# Shaping a minibinder against a CarboxypepD_reg-like domain

The target is a CarboxypepD_reg-like domain-containing protein from Flavobacteriaceae.

Target sequence: MKQILYIALFFISALSYAQSTGSINGNLLDFESNNQPLMFAKVSIKETGATVLSDEKGVFKFKNLNDGEYTLVSSFTGYNTKETKITVASNKIVTAKIVLEASTISLEDLVATMASADNSSSSTVNN

Starting binder sequence: MNDEEAEEERLSKLQSLSQLGVIYKRYMRYLREHGDGGAAAEEVALVASKLAATRVEFRAVLNQ

A model of the two together, with the target as the first chain:
Amino acid sequence: MKQILYIALFFISALSYAQSTGSINGNLLDFESNNQPLMFAKVSIKETGATVLSDEKGVFKFKNLNDGEYTLVSSFTGYNTKETKITVASNKIVTAKIVLEASTISLEDLVATMASADNSSSSTVNN
Amino acid sequence: MNDEEAEEERLSKLQSLSQLGVIYKRYMRYLREHGDGGAAAEEVALVASKLAATRVEFRAVLNQ
């Protein structure tokens, strides 16, 4: 009876260790604009599949993460996708600062990008 | 249209406007670095007005 009690107390203690959660708060920045906020860019956690967009201040958040190492995948059209390793710890908010850089662009690619963007915004071509 | 569909459409619009704003800024930078003097300056001014209009629309959608 006493040996079973010690085993049960040991398992209870181990479970208590496993129930803490952490969070990630981050900023996405645009290298091409002198690190101004990169708004509505996509950030995903590779390990969980969770996906969010950065807000109008370039801020993103992930909550309720178990302890561990995570890979943030940050992407924005026309920018190089960036993977960032973050270690999350119990009851802590881990901060991240992620700077995205534009992919290589030729004049032809930039002109094609402009043509595609104008089609999306076709209501006014000139002031 | 339910509230979830409306919010998804709003976020999609905000993302598109954010992308368009970034594209206009990059094009103006390109023109300033590689363009031909006065002609490039005139095109920069035109694209700057498009960027300003994009920012007005972005703010309007953001505040819906």

Every structure and every effect on binding described here comes from a computational prediction, not a laboratory measurement.

## The binder's first helix and its partners

The first candidate carries I23F and R26T. In the starting design, our initial template, Ile23 rests against target Thr113 and Met114, while Arg26 touches target Ile105 and hydrogen-bonds to the backbone of Gly78. Set against the template, its predicted binding is inferior. The model cannot place it reliably, so there are no new contacts to read, though threonine is probably too short to keep arginine's backbone bond.

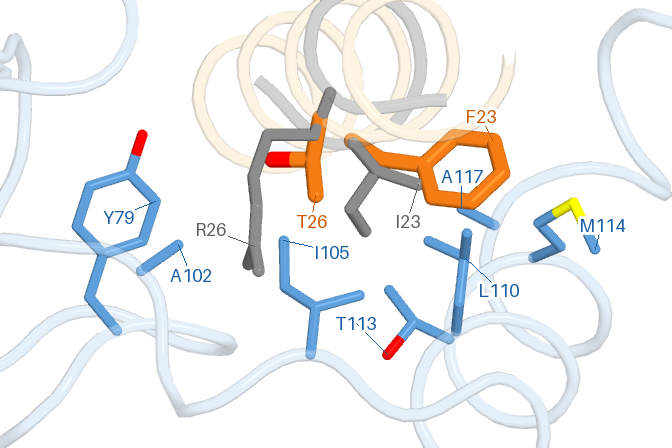
R26T and I23F near target Tyr79, Ile105, Thr113 and Met114, with old side chains gray, new ones orange and target residues blue. Only one of the repeated predictions is pictured each time, with dashes for its possible hydrogen bonds; only those that persist from model to model count as bonds in the text.

Next come L14V, Q15I and L20R. Binder Leu14 and Gln15 both lean on target Phe40, with the glutamine also bonding to its backbone and touching target Leu53; Leu20 meets target Ala117. The binder is now predicted to engage less readily, and its position is uncertain. Isoleucine's side chain cannot hydrogen-bond, which may be part of the cost.

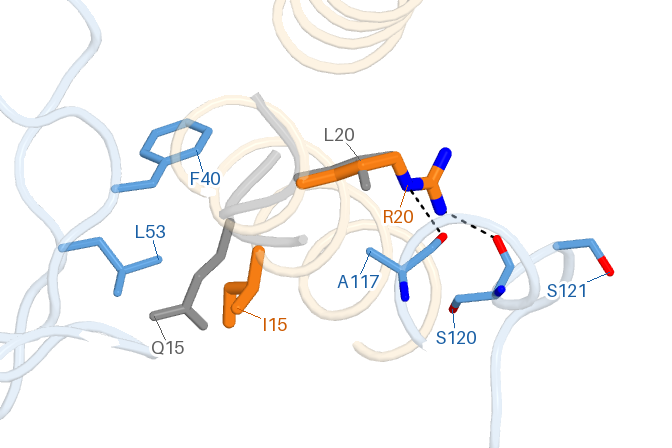
Q15I and L20R with target Phe40, Leu53 and Ala117.

R29Y, Y30I and F58R replace an arginine that forms a salt bridge and a backbone hydrogen bond with target Glu32, a tyrosine against target Leu107 and Leu110, and a second-helix phenylalanine covering target Met39 and Phe40. Together they hurt modelled binding. No dependable complex emerges, perhaps because a charge pair and hydrophobic cover are given up at once.

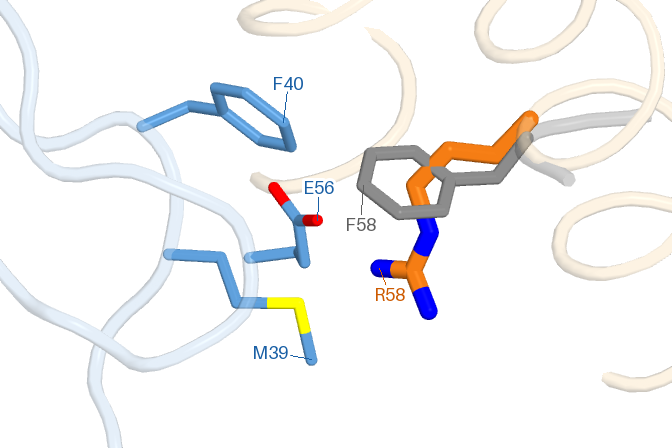
F58R beside target Met39, Phe40 and Glu56.

Q19E comes alone, at a glutamine that lies against target Phe76 and Thr77 and hydrogen-bonds to the threonine. Modelled in complex, this candidate seems a far stronger binder, and it becomes the template. Glu19 makes the same contacts, so these alone do not explain the gain. My inference is that a carboxylate, nearly the same shape as the amide, accepts the hydrogen bond from Thr77 more strongly.

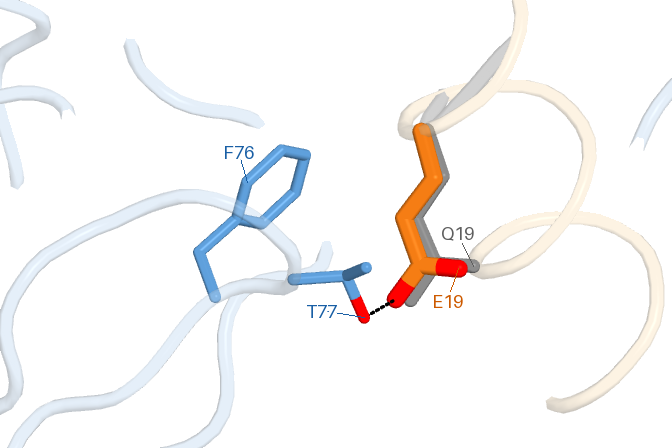
Q19E beside target Phe76 and Thr77.

With Glu19 in place, we take R26L, L46F and L62K. Binder Arg26 now skims target Gly78, Tyr79 and nearby residues, Leu46 has no steady partner, and Leu62 touches target Glu56. Predicted binding is far inferior to the template's, with no reliable docking. Losing arginine's long polar reach could matter, but so could either second-helix mutation.

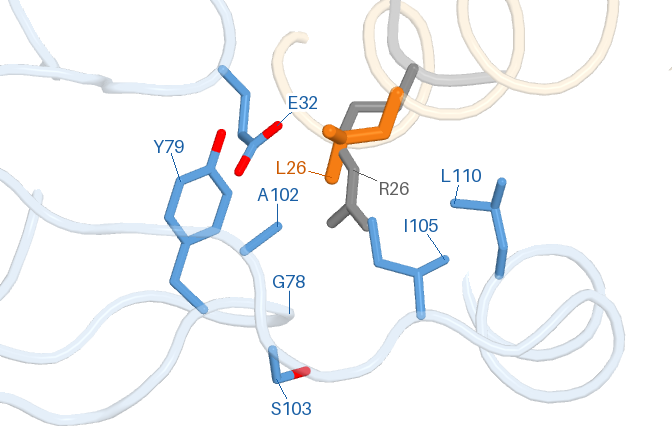
R26L among target Gly78, Tyr79, Ala102, Ser103 and Leu110.

L11F and S18N alter a leucine that grazes target Phe40 and Leu53 and a serine that hydrogen-bonds to the backbone of target Met39. The binder is now expected to bind much less readily. Its placement is unresolved, but I suspect that a site so near the target's backbone has little room for asparagine.

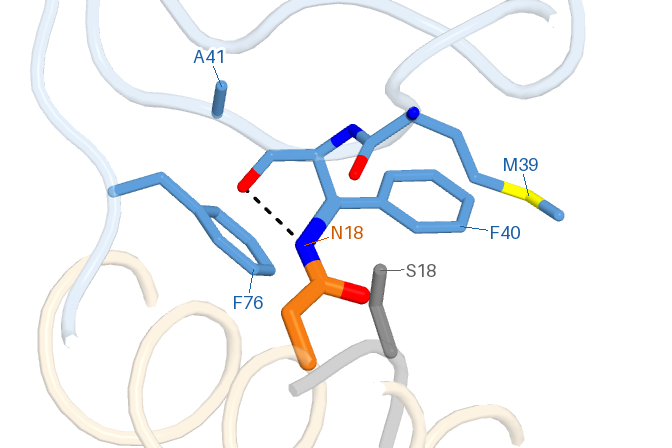
S18N next to target Met39, Phe40, Ala41 and Phe76.

L14F, Y24W and R29I span the first helix, where Leu14 touches target Phe40, Tyr24 touches target Met114, and Arg29 bonds to the backbone of target Glu32. The combination badly hurts computed binding and yields no trustworthy structure. The larger rings may crowd their sites, and isoleucine has no polar group to stand in for arginine's.

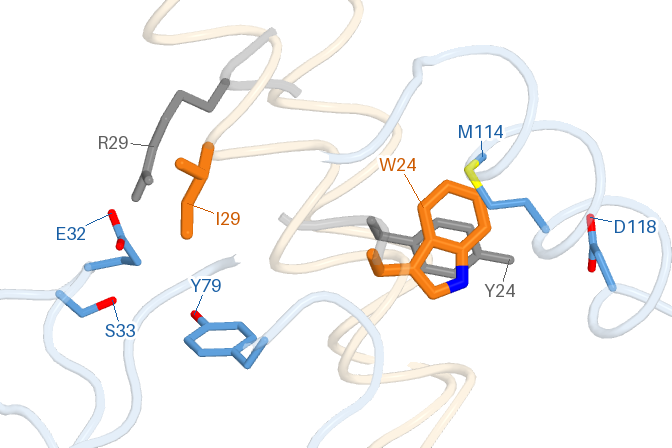
R29I and Y24W with target Glu32, Ser33 and Met114.

## Around target Phe76, Thr77 and Tyr79

V22D, L46R and K50E change a valine nestled against target Phe76 and Tyr79, a leucine without steady target contact, and a lysine salt-bridged to target Asp118. In the model this seems a much weaker binder, with no settled position. Burying aspartate against two aromatic rings should be costly, and binder Glu50 could repel Asp118.

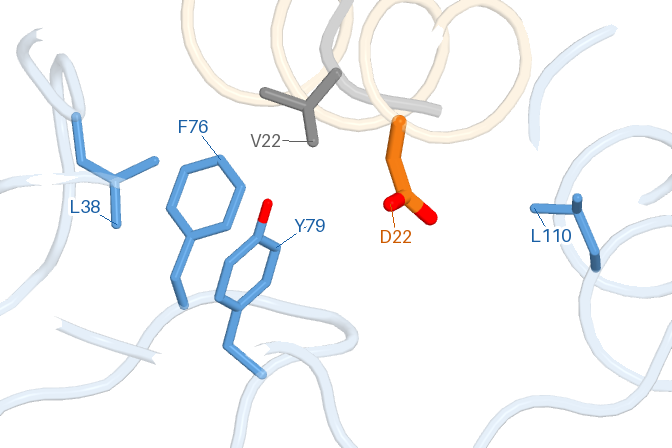
V22D, laid onto the template's pose, near target Leu38, Phe76 and Tyr79.

S18N returns, now with Y24F and Y30F. Binder Ser18 bonds to the backbone of target Met39, Tyr24 meets target Met114, and Tyr30 brushes target Leu107. Against the template, predicted binding is far inferior, and the complex is poorly defined. Both candidates containing Asn18 fare badly, which strengthens the suspicion about that site, although neither isolates it.

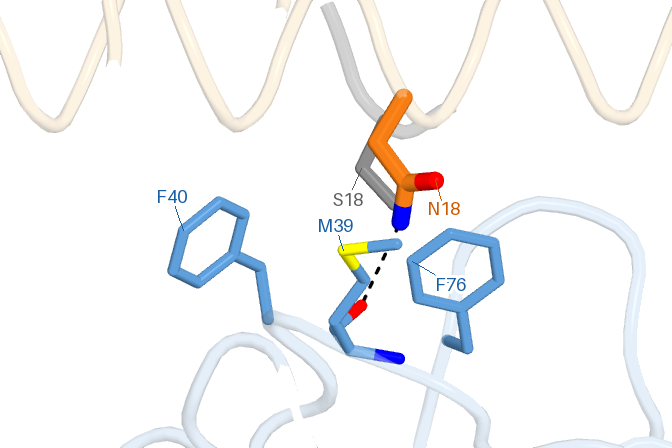
S18N with target Met39, Phe40 and Phe76.

E19K reverses the charge of the glutamate that lies against target Phe76 and bonds to Thr77. The binder is now predicted to bind far less readily and cannot be placed with confidence. Here the loss belongs to one mutation. The order of glutamate, then glutamine, then lysine fits a site that prefers a hydrogen-bond acceptor, since lysine's charged amine can only donate.

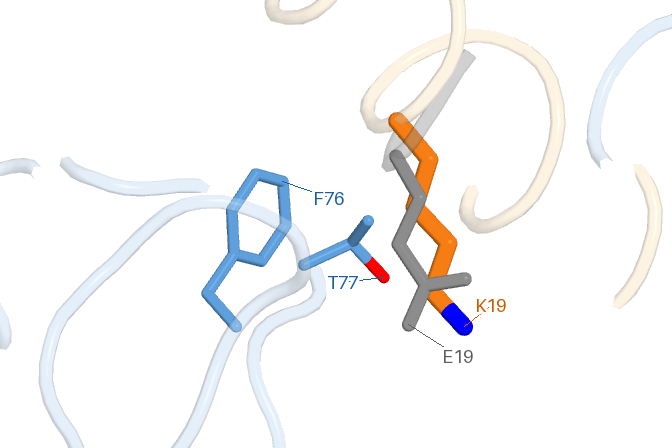
E19K beside target Phe76 and Thr77.

## Facing the target helix at Leu107 to Val111

I23A and Y27E remove hydrophobic bulk where binder Ile23 touches target Met114 and Tyr27 covers target Val111 and Met114. The pair helps predicted binding, and both mutations enter the template. The binder shifts: Ala23 sits against target Leu110 and Met114, while Glu27 only grazes target Leu107 and Val111. Elsewhere, binder Ser18 gains contact with target Phe76, and Gln15 loses its bond to the backbone of target Phe40. Less bulk may let the helix settle more comfortably, but the credit cannot be divided.

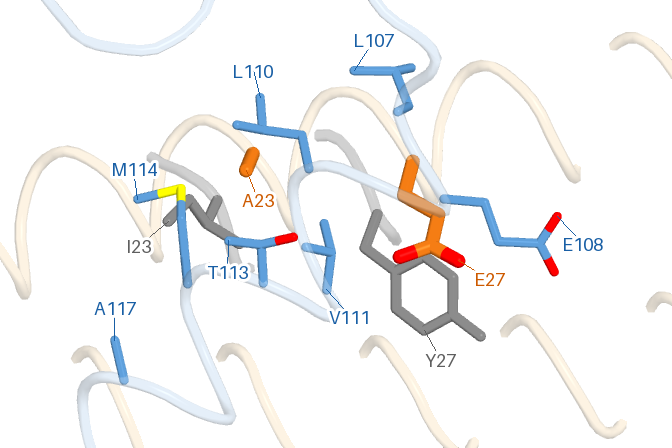
Y27E and I23A facing target Leu107, Leu110, Val111 and Met114.

G21L and E27Y enlarge a glycine with no steady target contact and restore tyrosine where glutamate skims target Leu107 and Val111. The modelled candidate seems a far weaker binder. It docks differently, with Tyr27 against target Ile105, Ser106, Leu107 and Leu110, while Leu21 finds no lasting partner. The leucine may disturb how the binder's helices sit; in any case, more contact at one residue need not mean a better interface.

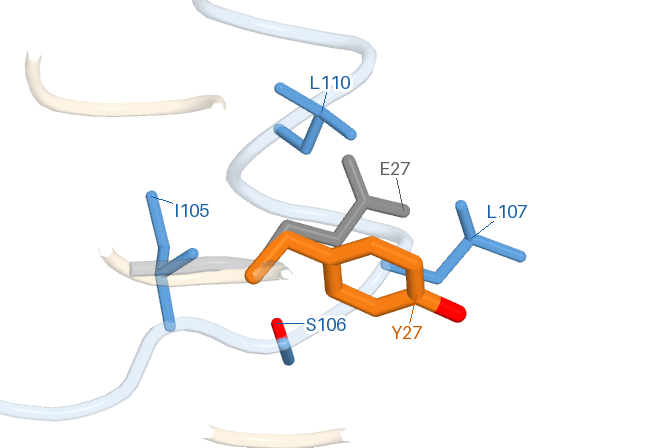
E27Y near target Ile105, Ser106, Leu107 and Leu110, with the old binder laid onto the new pose.

## The patch around target Met39 and Phe40

L14W, S18L and E19W enlarge three binder residues: Leu14 on target Phe40, Ser18 at target Met39 and Phe76, and Glu19 against target Phe76, Thr77 and Met114. Computed binding proves far inferior to the template's, and no convincing arrangement appears. The likely trouble is crowding, along with loss of the hydrogen bonds to Met39 and Thr77.

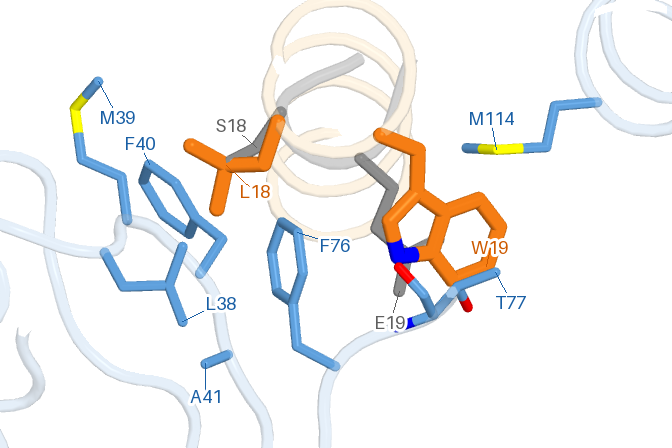
E19W and S18L, laid onto the template's pose, near target Met39, Phe40, Phe76 and Thr77.

L11G, K13H and E27W act at the margins. Binder Leu11 lightly touches target Phe40 and Leu53, Lys13 has no steady contact, and Glu27 brushes target Leu107 and Val111. The binder is expected to engage much less readily, with no clear docking position. Those slight contacts do not explain so large a loss, though glycine could loosen the first helix.

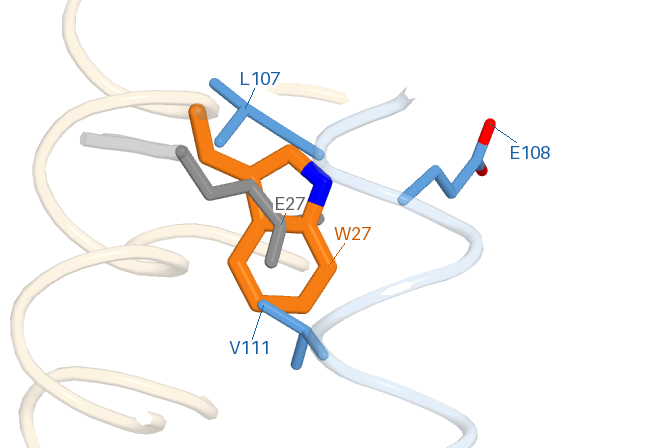
E27W, laid onto the template's pose, beside target Leu107, Glu108 and Val111.

Q15M, E57K and F58E replace a glutamine loosely touching target Phe40, Lys42 and Leu53, a glutamate without a steady partner, and the phenylalanine over target Met39 and Phe40. They sharply hurt predicted binding, leaving the geometry uncertain. A carboxylate is plausibly a poor substitute for an aromatic ring on this greasy patch.

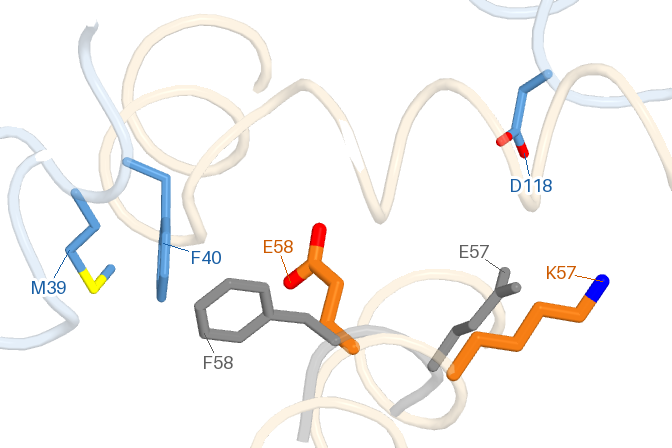
E57K and F58E, laid onto the template's pose, with target Met39, Phe40 and Asp118.

Q15F and F58M revisit the same glutamine and phenylalanine, both neighbours of target Phe40. In the model, this too seems a much weaker binder, and it has no reliable placement. Methionine is hydrophobic, so the patch may need a flat ring specifically, or the binder's new Phe15 may simply be too bulky.

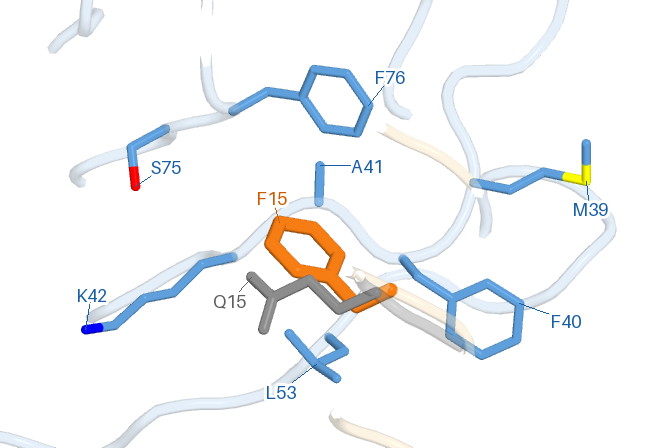
Q15F, laid onto the template's pose, among target Phe40, Lys42, Leu53 and Phe76.

## The interface rim and its aromatic centre

E27Y now comes with V44A and L51R. Binder Glu27 just reaches target Leu107 and Val111, while Val44 and Leu51, on the second helix, make no steady target contact. Predicted binding is superior to the template's, and all three are carried forward. Tyr27 rests on target Val111, a reasonable partner for a ring, while Ala44 and Arg51 still lack steady contacts but could act indirectly. Since tyrosine is acceptable here, G21L looks the likelier culprit in the earlier pairing.

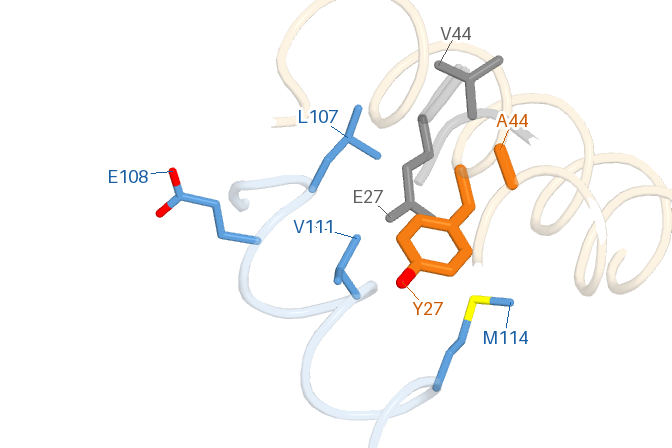
E27Y and V44A with target Leu107, Val111 and Met114.

L11V and K25L change a leucine grazing target Phe40 and Leu53 and a lysine grazing target Ser33 and Gln36. The binder is now predicted to bind far less readily. Val11 keeps only a light touch on Leu53, and Leu25 on Ser33. The binder shifts, bringing Leu20 onto target Ala117 and Ala23 onto target Thr113, while Arg26 trades target Leu107 for Leu110. Meanwhile, Ser18 leaves target Phe40 and Glu19 loses a bond to the backbone of target Thr77. The new contacts apparently cannot repay those central losses.

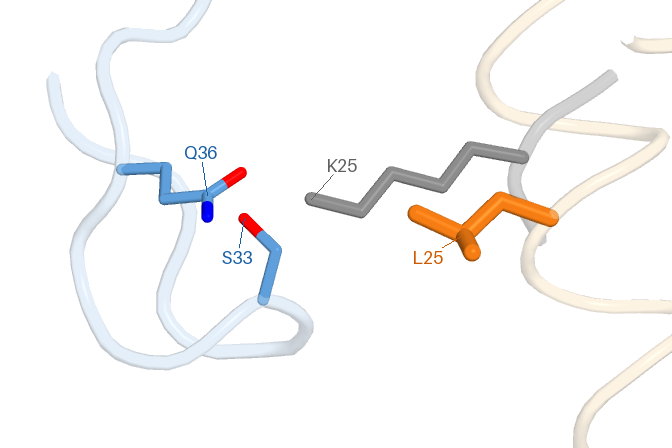
K25L beside target Ser33 and Gln36.

L14Y, V22I and F58V alter binder Leu14 on target Phe40, Val22 on target Phe76 and Tyr79, and Phe58 on target Met39 and Phe40. They greatly hurt modelled binding, and no dependable complex forms. All three replacements retain hydrophobic surface, which suggests that shape matters at one or more of these sites.

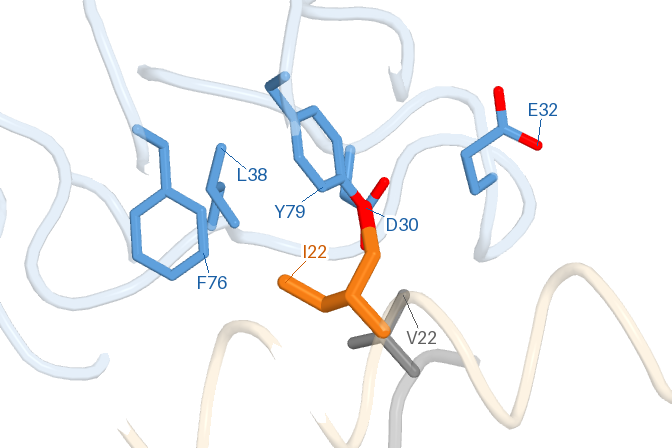
V22I among target Leu38, Phe76 and Tyr79.

## What this target wants from a binder

The best design overall is the candidate made with E27Y, V44A and L51R. It is predicted to bind far better than the start, through a confidently modelled interface. With Tyr27 restored, its net mutations are Q19E, I23A, V44A and L51R.

Final binder sequence: MNDEEAEEERLSKLQSLSELGVAYKRYMRYLREHGDGGAAAEEAALVASKRAATRVEFRAVLNQ

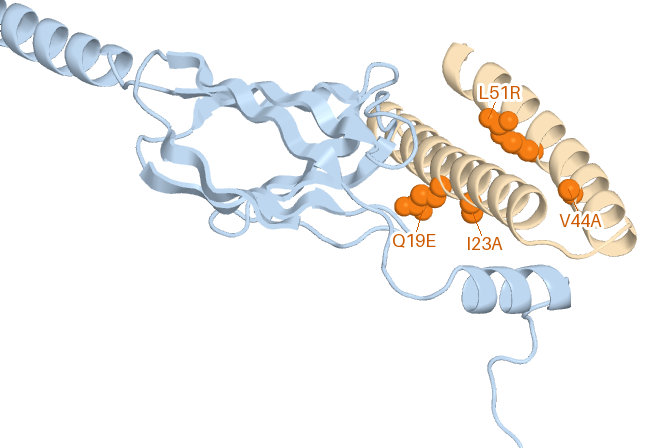
The whole final complex, with the target pale blue, the binder pale orange and side chains that differ from the start as orange spheres.

The predictions most clearly favor glutamate at binder position 19, where it hydrogen-bonds to both the side chain and backbone of target Thr77. The other preferences rest on combined mutations and are less certain. Position 18 seems to need a small polar residue, with serine bonding to the backbone of target Met39. Around this pair, the model favors well-fitted hydrophobic side chains: Leu14, Phe58 and Leu62 around target Phe40, and Val22 against target Phe76 and Tyr79. Binder Gln15 borders the patch at target Leu53.

Along the target helix, the favored arrangement puts the binder's small Ala23 against Leu110, and its Tyr27 and Tyr30 rings against Val111 and Leu107. Long hydrogen-bond donors suit positions 26 and 29, where arginines reach the backbones of target Gly78 and Glu32.

The predictions argue against lysine at 19 and, more tentatively, against extra bulk at 14, 18 or 21, charge at 22 or 58, and loss of the Phe58 ring. They also counsel care at the rim, where changing lightly engaged residues can shift the binder and cost it central contacts.